# Nanobody substitutions against the ribosome assembly protein YhbY

A histidine at the end of a helix, flanked by a serine and a glutamate, sat in the middle of this site on YhbY, a ribosome assembly RNA-binding protein from a Coxiellaceae bacterium. The binder was a 118-residue nanobody (VHH). All structures and binding effects described here were computed, and none was measured.

Target sequence: MNKHELLELRRECHHLKPVIWLGNQGYTDAVAAEIERALDSHELIKIKVNTADKAERDSLANHLCESHHAELIQRIGQTVCIYRESGDNE

Starting nanobody: EVQLVESGGGLVQAGGSLRLSCAASGSISRVDRSRWYRQAPGKQRELVASIFSSGFAKYVDSVKGRFTISRDNAENTLYLQMNSLKPEDTAVYYCWDIAYGADGVEYWGQGTQVTVSS

A model of the two together, with the target as the first chain:
């Protein structure tokens, strides 16, 4: 991803509302399936990460990106935006 | 129920231009992303261009520099300006919107024919 694309996606992130919430149950198989569906639909999504520990939020954000082959676009407070271009030859 | 309606298609000579429009019959809450797709006879429907609500646009390589996607949010209308048209651009063009949300509701148009003669 080039710098221009990253900056444009960050601008988009500021207007998004979270579509997925990671609560006390953490990163489950059900949440993983929700994230896959949301990335396929929207490509760029905002996820609310409700943890008190910043280090845990950072670790979880990295895990989300690795597990879903997504790029980290921006962290804003307790939210994270991730992006995956859909393989859209549909 | 919301429906998308394309217009602006037609017959044009190679090198010419057309501007496609896509209007919604009702209100679509929080449009996340809009796209133009096209389908040539006997081929799969393919992505042409995509635009986020912020105005960030992406194009497939075959139309870069020739086509411009844009959206008028006040009029809730999506556009595709097509310049330097080639016979290979001949297809039915479809507009597509998706509402941002957990359910990701998609809306499709019925299509408009674009024919580019040599």
């Amino acid at each position: 991803m080039n710098k221009h694309e990253l900056l444009e996606l960050r601008r988009e992130c500021h207007h998004l509302k979270p579509v997925i919430w990671l609560g006390n149950q953490g990163y489950t198989d059900a949440v993983a399936a929700e994230i896959e569906r949301a990335l396929d639909s929207h490509e760029l999504i905002k996820i609310k990460v409700n943890t008190a520990d910043k280090a845990e939020r950072d670790s979880l954000a990295n895990h989300l990106c690795e597990s879903h082959h997504a790029e980290l676009i921006q962290r804003i407070g307790q939210t994270v935006c991730i992006y995956r271009e859909s393989g859209d030859n549909e | 129920e919301v429906q998308l309606v394309e217009s602006g298609g037609g017959l044009v000579q190679a090198g010419g231009s057309l501007r496609l429009s896509c209007a919604a019959s009702g209100s679509i809450s929080r449009v996340d992303r809009s796209r133009w797709y096209r389908q040539a006879p006997g081929k799969q429907r393919e992505l042409v261009a995509s635009i986020f609500s912020s105005g960030f646009a992406k194009y497939v390589d075959s139309v870069k520099g020739r086509f411009t996607i844009s959206r008028d949010n006040a009029e809730n209308t999506l556009y595709l300006q097509m310049n330097s048209l080639k016979p290979e651009d001949t297809a039915v063009y479809y507009c597509w919107d998706i509402a941002y949300g957990a359910d990701g509701v998609e809306y499709w148009g019925q299509g408009t024919q674009v024919t580019v003669s040599s």

Numbering runs sequentially along each chain, without an antibody scheme. The histidine was target His42, and the nanobody reached it with CDR1 and CDR3, while CDR2 lay against the helix bearing target Leu9 and Glu12. Each round compared one nanobody substitution with the baseline, meaning the best design up to that point.

## Round 1: Tyr100→Phe

Tyr100→Phe, in CDR3, was predicted to impair binding. The tyrosine had rested against target Leu16, Lys17, Val19 and His42 and hydrogen-bonded to the backbone of Lys17 and Lys46. With phenylalanine, the complex could not be modelled reliably. Since the two differ only by a hydroxyl, that group probably helped anchor the ring.

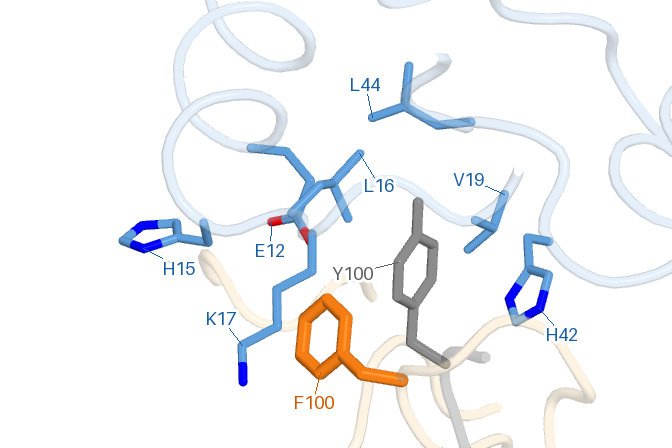
Tyr100→Phe, with the old side chain in gray, the new one in orange and target residues, including Leu16, Lys17, Val19 and His42, in blue. Only one of the repeated predictions is pictured each time, with dashes for its possible hydrogen bonds; the discussion ignores those that don't recur across predictions.

## Round 2: Tyr100→Lys

Tyr100→Lys scored below the baseline. No dependable binding mode emerged, so the lysine's contacts were unknown. Lysine can donate hydrogen bonds, but it lacks tyrosine's flat surface and would presumably bring a positive charge close to target Lys17.

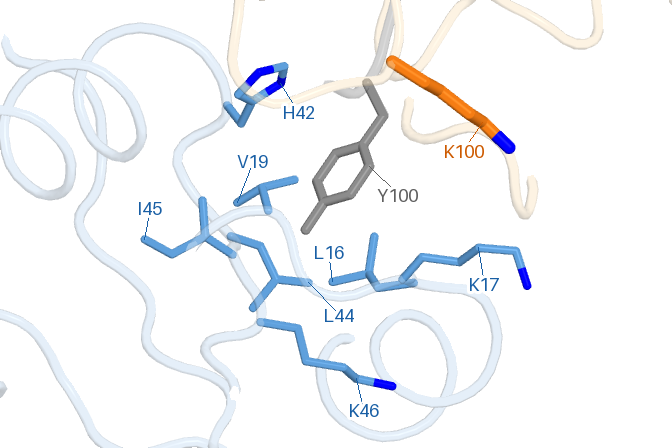
Tyr100→Lys beside target Leu16, Lys17, Val19 and Lys46.

## Round 3: Arg30→Lys

Arg30→Lys, in CDR1, left predicted binding about unchanged. The arginine had hydrogen-bonded to the backbone of target His15 and leaned against Lys17, despite their like charges. Lysine kept the charge but made no consistent target contact, suggesting that those interactions were worth little on balance. Arg30 stayed.

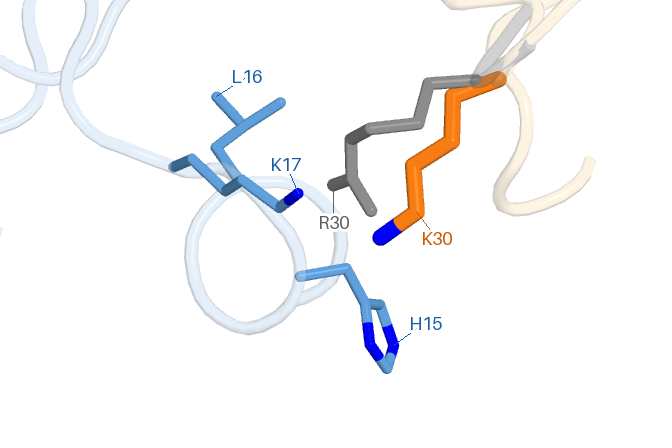
Arg30→Lys near target His15, Leu16 and Lys17.

## Round 4: Tyr100→Ser

With Tyr100→Ser, the nanobody was predicted to bind worse. Its placement on the target became uncertain. Serine has a hydroxyl, but on a side chain probably too short to reach the backbone of target Lys17 and Lys46 or to cover Leu16 and Val19.

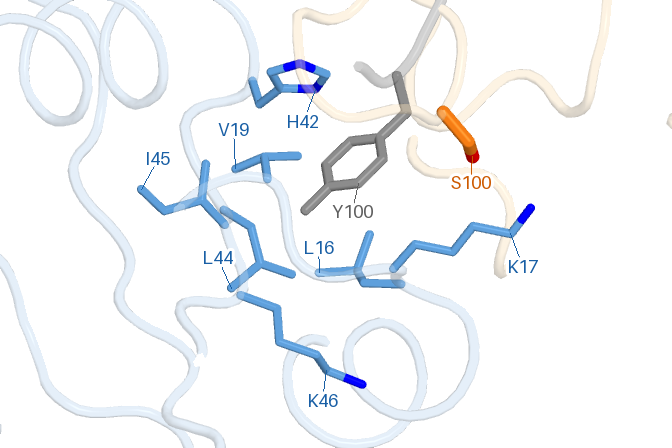
Tyr100→Ser with target Leu16, Lys17, Val19 and Lys46.

## Round 5: Asp32→Tyr

The CDR1 substitution Asp32→Tyr scored below the baseline. The aspartate had hydrogen-bonded to target His42 while sitting near the similarly charged Glu12. Tyrosine removed that charge but yielded no trustworthy model of the complex. Losing the hydrogen bond or crowding the space with a ring may have outweighed any relief from repulsion.

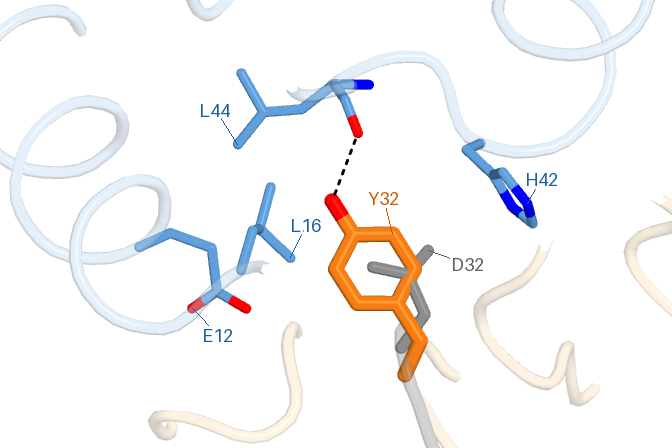
Asp32→Tyr near target Glu12 and His42.

## Round 6: Arg35→Lys

Arg35→Lys, at the end of CDR1, was predicted to improve binding. Arginine had formed salt bridges with target Glu43 and Asp88, whereas lysine retained only the Asp88 pairing in this model. The contacts alone did not explain the gain, though a slimmer cation may have fitted this acidic patch more easily. Lys35 entered the baseline.

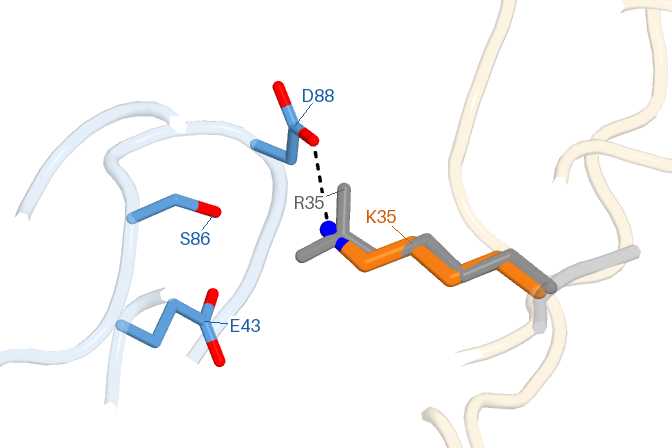
Arg35→Lys facing target Glu43, Ser86 and Asp88.

## Round 7: Tyr100→Phe

On the Lys35 baseline, Tyr100→Phe was predicted to bind worse. This time the ring could be placed, and it merely grazed target Leu16. The backbone hydrogen bonds were gone, as was the packing against Lys17, Val19 and His42, supporting the idea that the hydroxyl held the whole side chain in position.

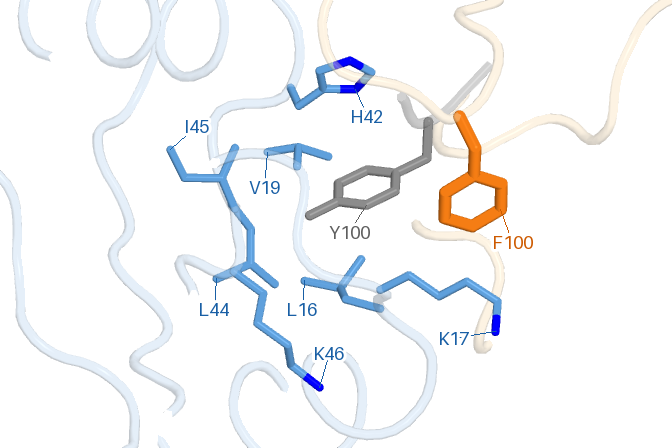
Tyr100→Phe among target Leu16, Lys17, Val19, His42 and Lys46.

## Round 8: Ile98→His

Ile98→His, in CDR3, was predicted to impair binding severely. Isoleucine had lain against target Ser41 and His42, and with histidine the nanobody found no convincing position. A polar, flat ring was probably a poor replacement for a branched hydrocarbon at this helix end.

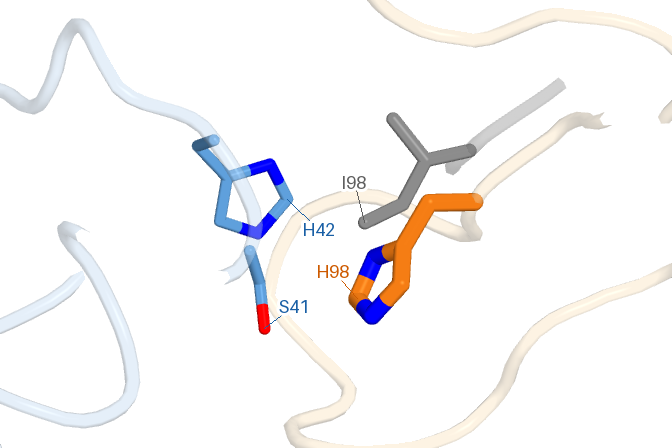
Ile98→His next to target Ser41 and His42.

## Round 9: Phe52→Val

Phe52→Val, in CDR2, scored far below the baseline. The phenyl ring had covered target Leu9, Glu12 and Leu44, bridging a helix and a strand. The valine complex was too uncertain to interpret, but so short a side chain would be unlikely to span the same surface, despite being hydrophobic.

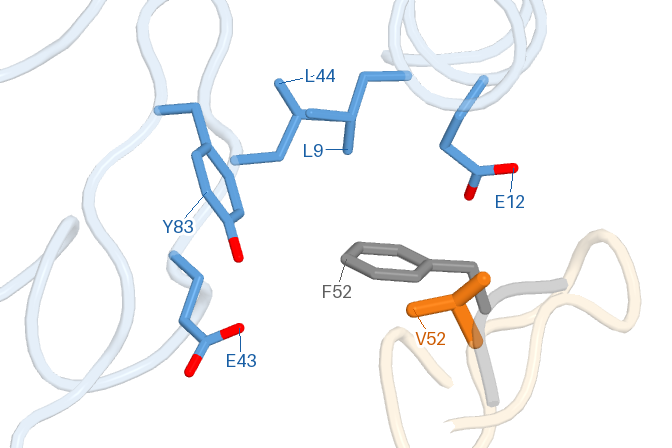
Phe52→Val with target Leu9, Glu12 and Leu44.

## Round 10: Gly104→Leu

Predicted binding got worse with Gly104→Leu in CDR3. Glycine had only brushed target His42, while leucine reached over to Arg37. The added contact did not account for the decline; the loop may have needed the backbone freedom that glycine allows.

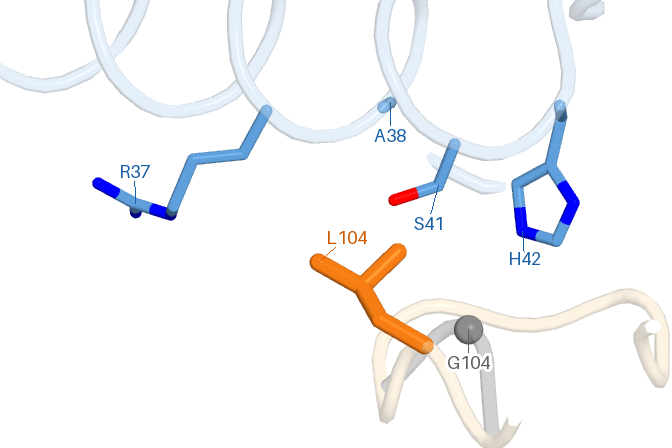
Gly104→Leu near target Arg37, Ser41 and His42.

## Round 11: Ala102→Pro

Ala102→Pro, also in CDR3, scored level with the baseline. Both residues made only glancing contact with target Val19, and elsewhere nanobody Ser54 picked up packing against target Glu12. The loop apparently tolerated proline's rigidity without profiting from it, and Ala102 was kept.

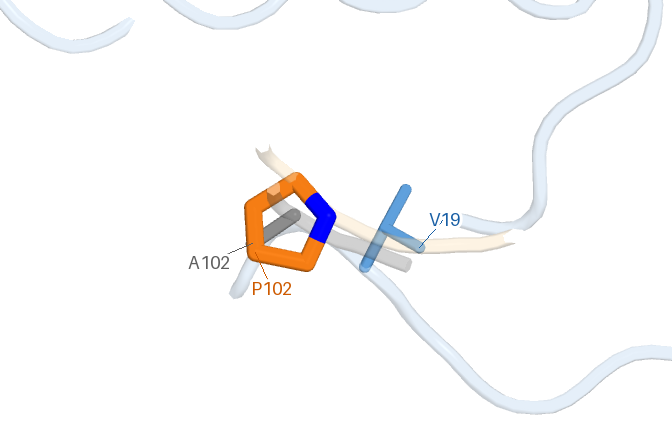
Ala102→Pro beside target Val19.

## Round 12: Arg33→Leu

Arg33→Leu, in CDR1, was predicted to improve binding greatly. Arginine had hydrogen-bonded to the backbone of target Ser41 and His42, formed a salt bridge with Glu43, and lain across His42 and Glu43. Leucine preserved just the packing. Meanwhile, nanobody Phe52 gained contact with target Tyr83, and Ser54 with Glu12.

Burying a charge means stripping away its water, and arginine's polar bonds may not have repaid that cost. A compact nonpolar group may also have let CDR2 settle closer. Leu33 was carried forward alongside Lys35.

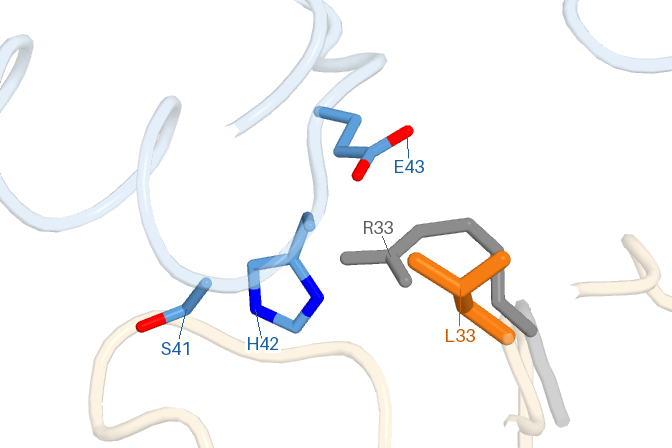
Arg33→Leu against target Ser41, His42 and Glu43.

## Round 13: Arg30→Asp

Arg30→Asp scored above the baseline. Arginine's hydrogen bond to the backbone of target His15 disappeared, and aspartate formed no lasting contact of its own. Lysine had also shed the contacts here, without a gain, so charge was the likelier explanation: a negative group may be more welcome in the vicinity of target Lys17. Asp30 joined the baseline.

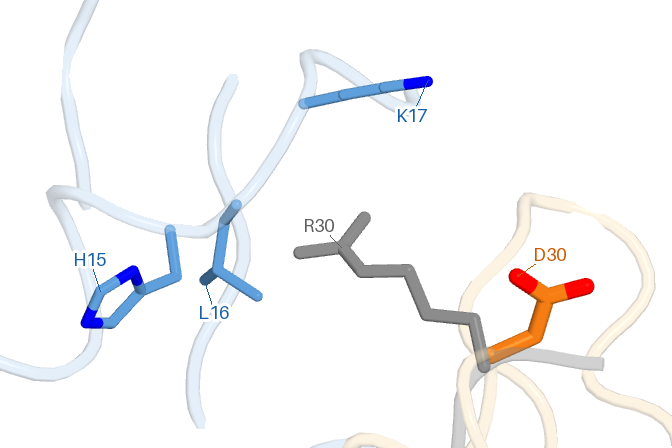
Arg30→Asp near target His15, Leu16 and Lys17.

## Round 14: Tyr100→Trp

The nanobody carrying Tyr100→Trp was predicted to bind much worse. Tyrosine by now touched target Ile45 as well as its original partners. Tryptophan lay against His15, Leu16 and Lys17, giving up Val19, His42, Ile45 and the backbone hydrogen bonds. Together with the phenylalanine, lysine and serine results, this suggested that the site needed both tyrosine's shape and its terminal hydroxyl.

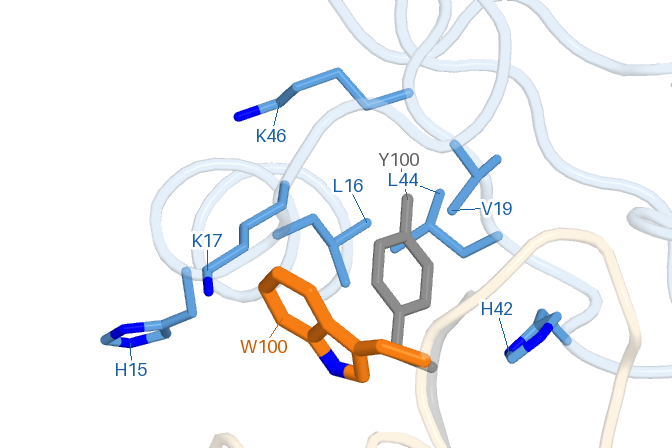
Tyr100→Trp among target His15, Leu16, Lys17, Val19 and His42.

## Round 15: Ile98→Val

Ile98→Val made little difference to predicted binding. Valine lost the contact with target Ser41 but still rested on His42. Set beside the histidine result, this implied that branched, nonpolar cover for His42 mattered more than length. The baseline retained Ile98.

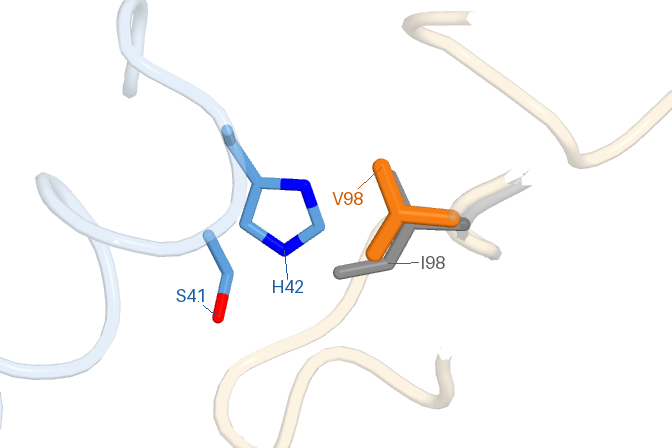
Ile98→Val next to target Ser41 and His42.

## Round 16: Leu33→Gln

Leu33→Gln scored far below the baseline. Glutamine traded leucine's packing for hydrogen bonds to the backbone of target His42 and to Glu43. Nanobody Asp32 also lost its packing against His42, and Lys35 lost the salt bridge it had by then formed with Glu43. As with arginine, polar bonds at this position seemed to be worth less than a snug nonpolar fit.

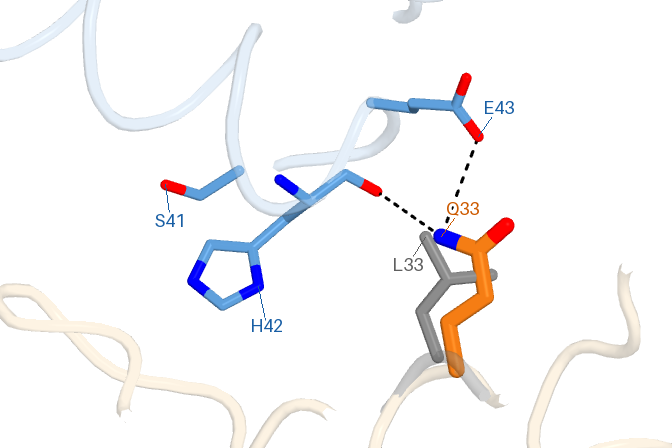
Leu33→Gln against target Ser41, His42 and Glu43.

## Round 17: Lys58→Gln

Lys58→Gln, in CDR2, was predicted to impair binding sharply. Lysine had hydrogen-bonded to target Tyr83 and formed a salt bridge with Glu85. The glutamine variant could not be positioned with confidence. A shorter, neutral amide cannot form that salt bridge, so charge, reach or both probably mattered.

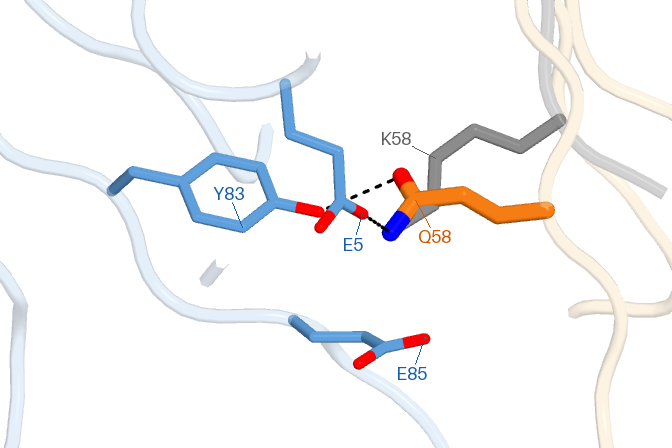
Lys58→Gln facing target Glu5, Tyr83 and Glu85.

## Round 18: Ala99→Ser

With Ala99→Ser in CDR3, predicted binding stayed about the same. Either residue only skimmed target His42, and the added hydroxyl found no partner on the target. Ala99 remained.

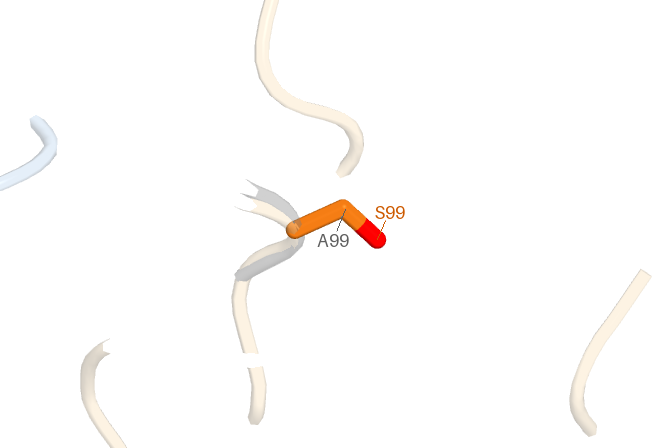
Ala99→Ser, with no target residue close enough to be drawn.

## The resulting design

The best design was the round 13 baseline, combining Arg30→Asp, Arg33→Leu and Arg35→Lys. It was predicted to bind far better than the starting nanobody, and its interface was modelled with confidence.

Final nanobody: EVQLVESGGGLVQAGGSLRLSCAASGSISDVDLSKWYRQAPGKQRELVASIFSSGFAKYVDSVKGRFTISRDNAENTLYLQMNSLKPEDTAVYYCWDIAYGADGVEYWGQGTQVTVSS

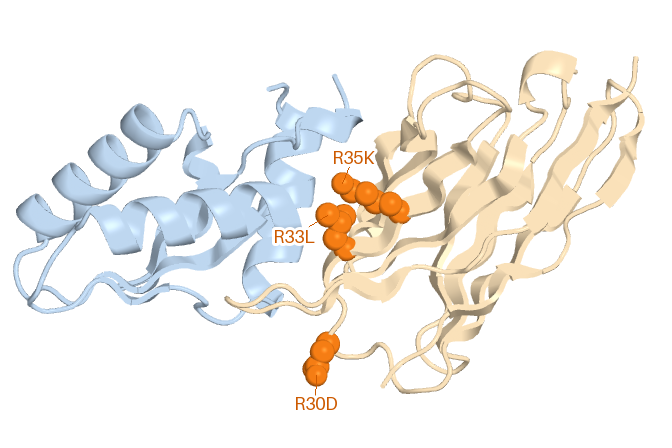
The whole final complex, with the target in pale blue, the nanobody in pale orange and the side chains that differ from the start as orange spheres.

## What the predictions favored at this site

Around target His42 and Glu43, the predictions favored compact nonpolar cover: leucine at nanobody position 33, and isoleucine or valine at 98. Asp32 and the Gly101 backbone supplied hydrogen bonds to His42. Position 100 called for tyrosine, whose ring lay against target Leu16, Lys17, Val19, His42 and Ile45 and whose hydroxyl appeared to tie it to the target backbone.

In CDR2, the models preferred the large ring of Phe52 over target Leu9 and Leu44. Nanobody Ser53 and Ser54 hydrogen-bonded to target Glu12, and Phe56 covered Glu5, Glu8 and Leu9, although these positions were never varied. Neither were framework Tyr37 and Leu47, which met target Asp88.

The preferred charge depended on location. Lysine suited nanobody position 35, facing target Glu43 and Asp88, and position 58, facing Tyr83 and Glu85. Aspartate did best at position 30, toward target Lys17, while the substitutions tried at 99 and 102 changed little.

The predictions argued against polar side chains at 33 and 98, added bulk at 32 and 104, a small residue at 52, a neutral one at 58, and every replacement tried for Tyr100. Extra hydrogen bonds and salt bridges were no guarantee of better predicted binding unless the side chain also suited its surroundings.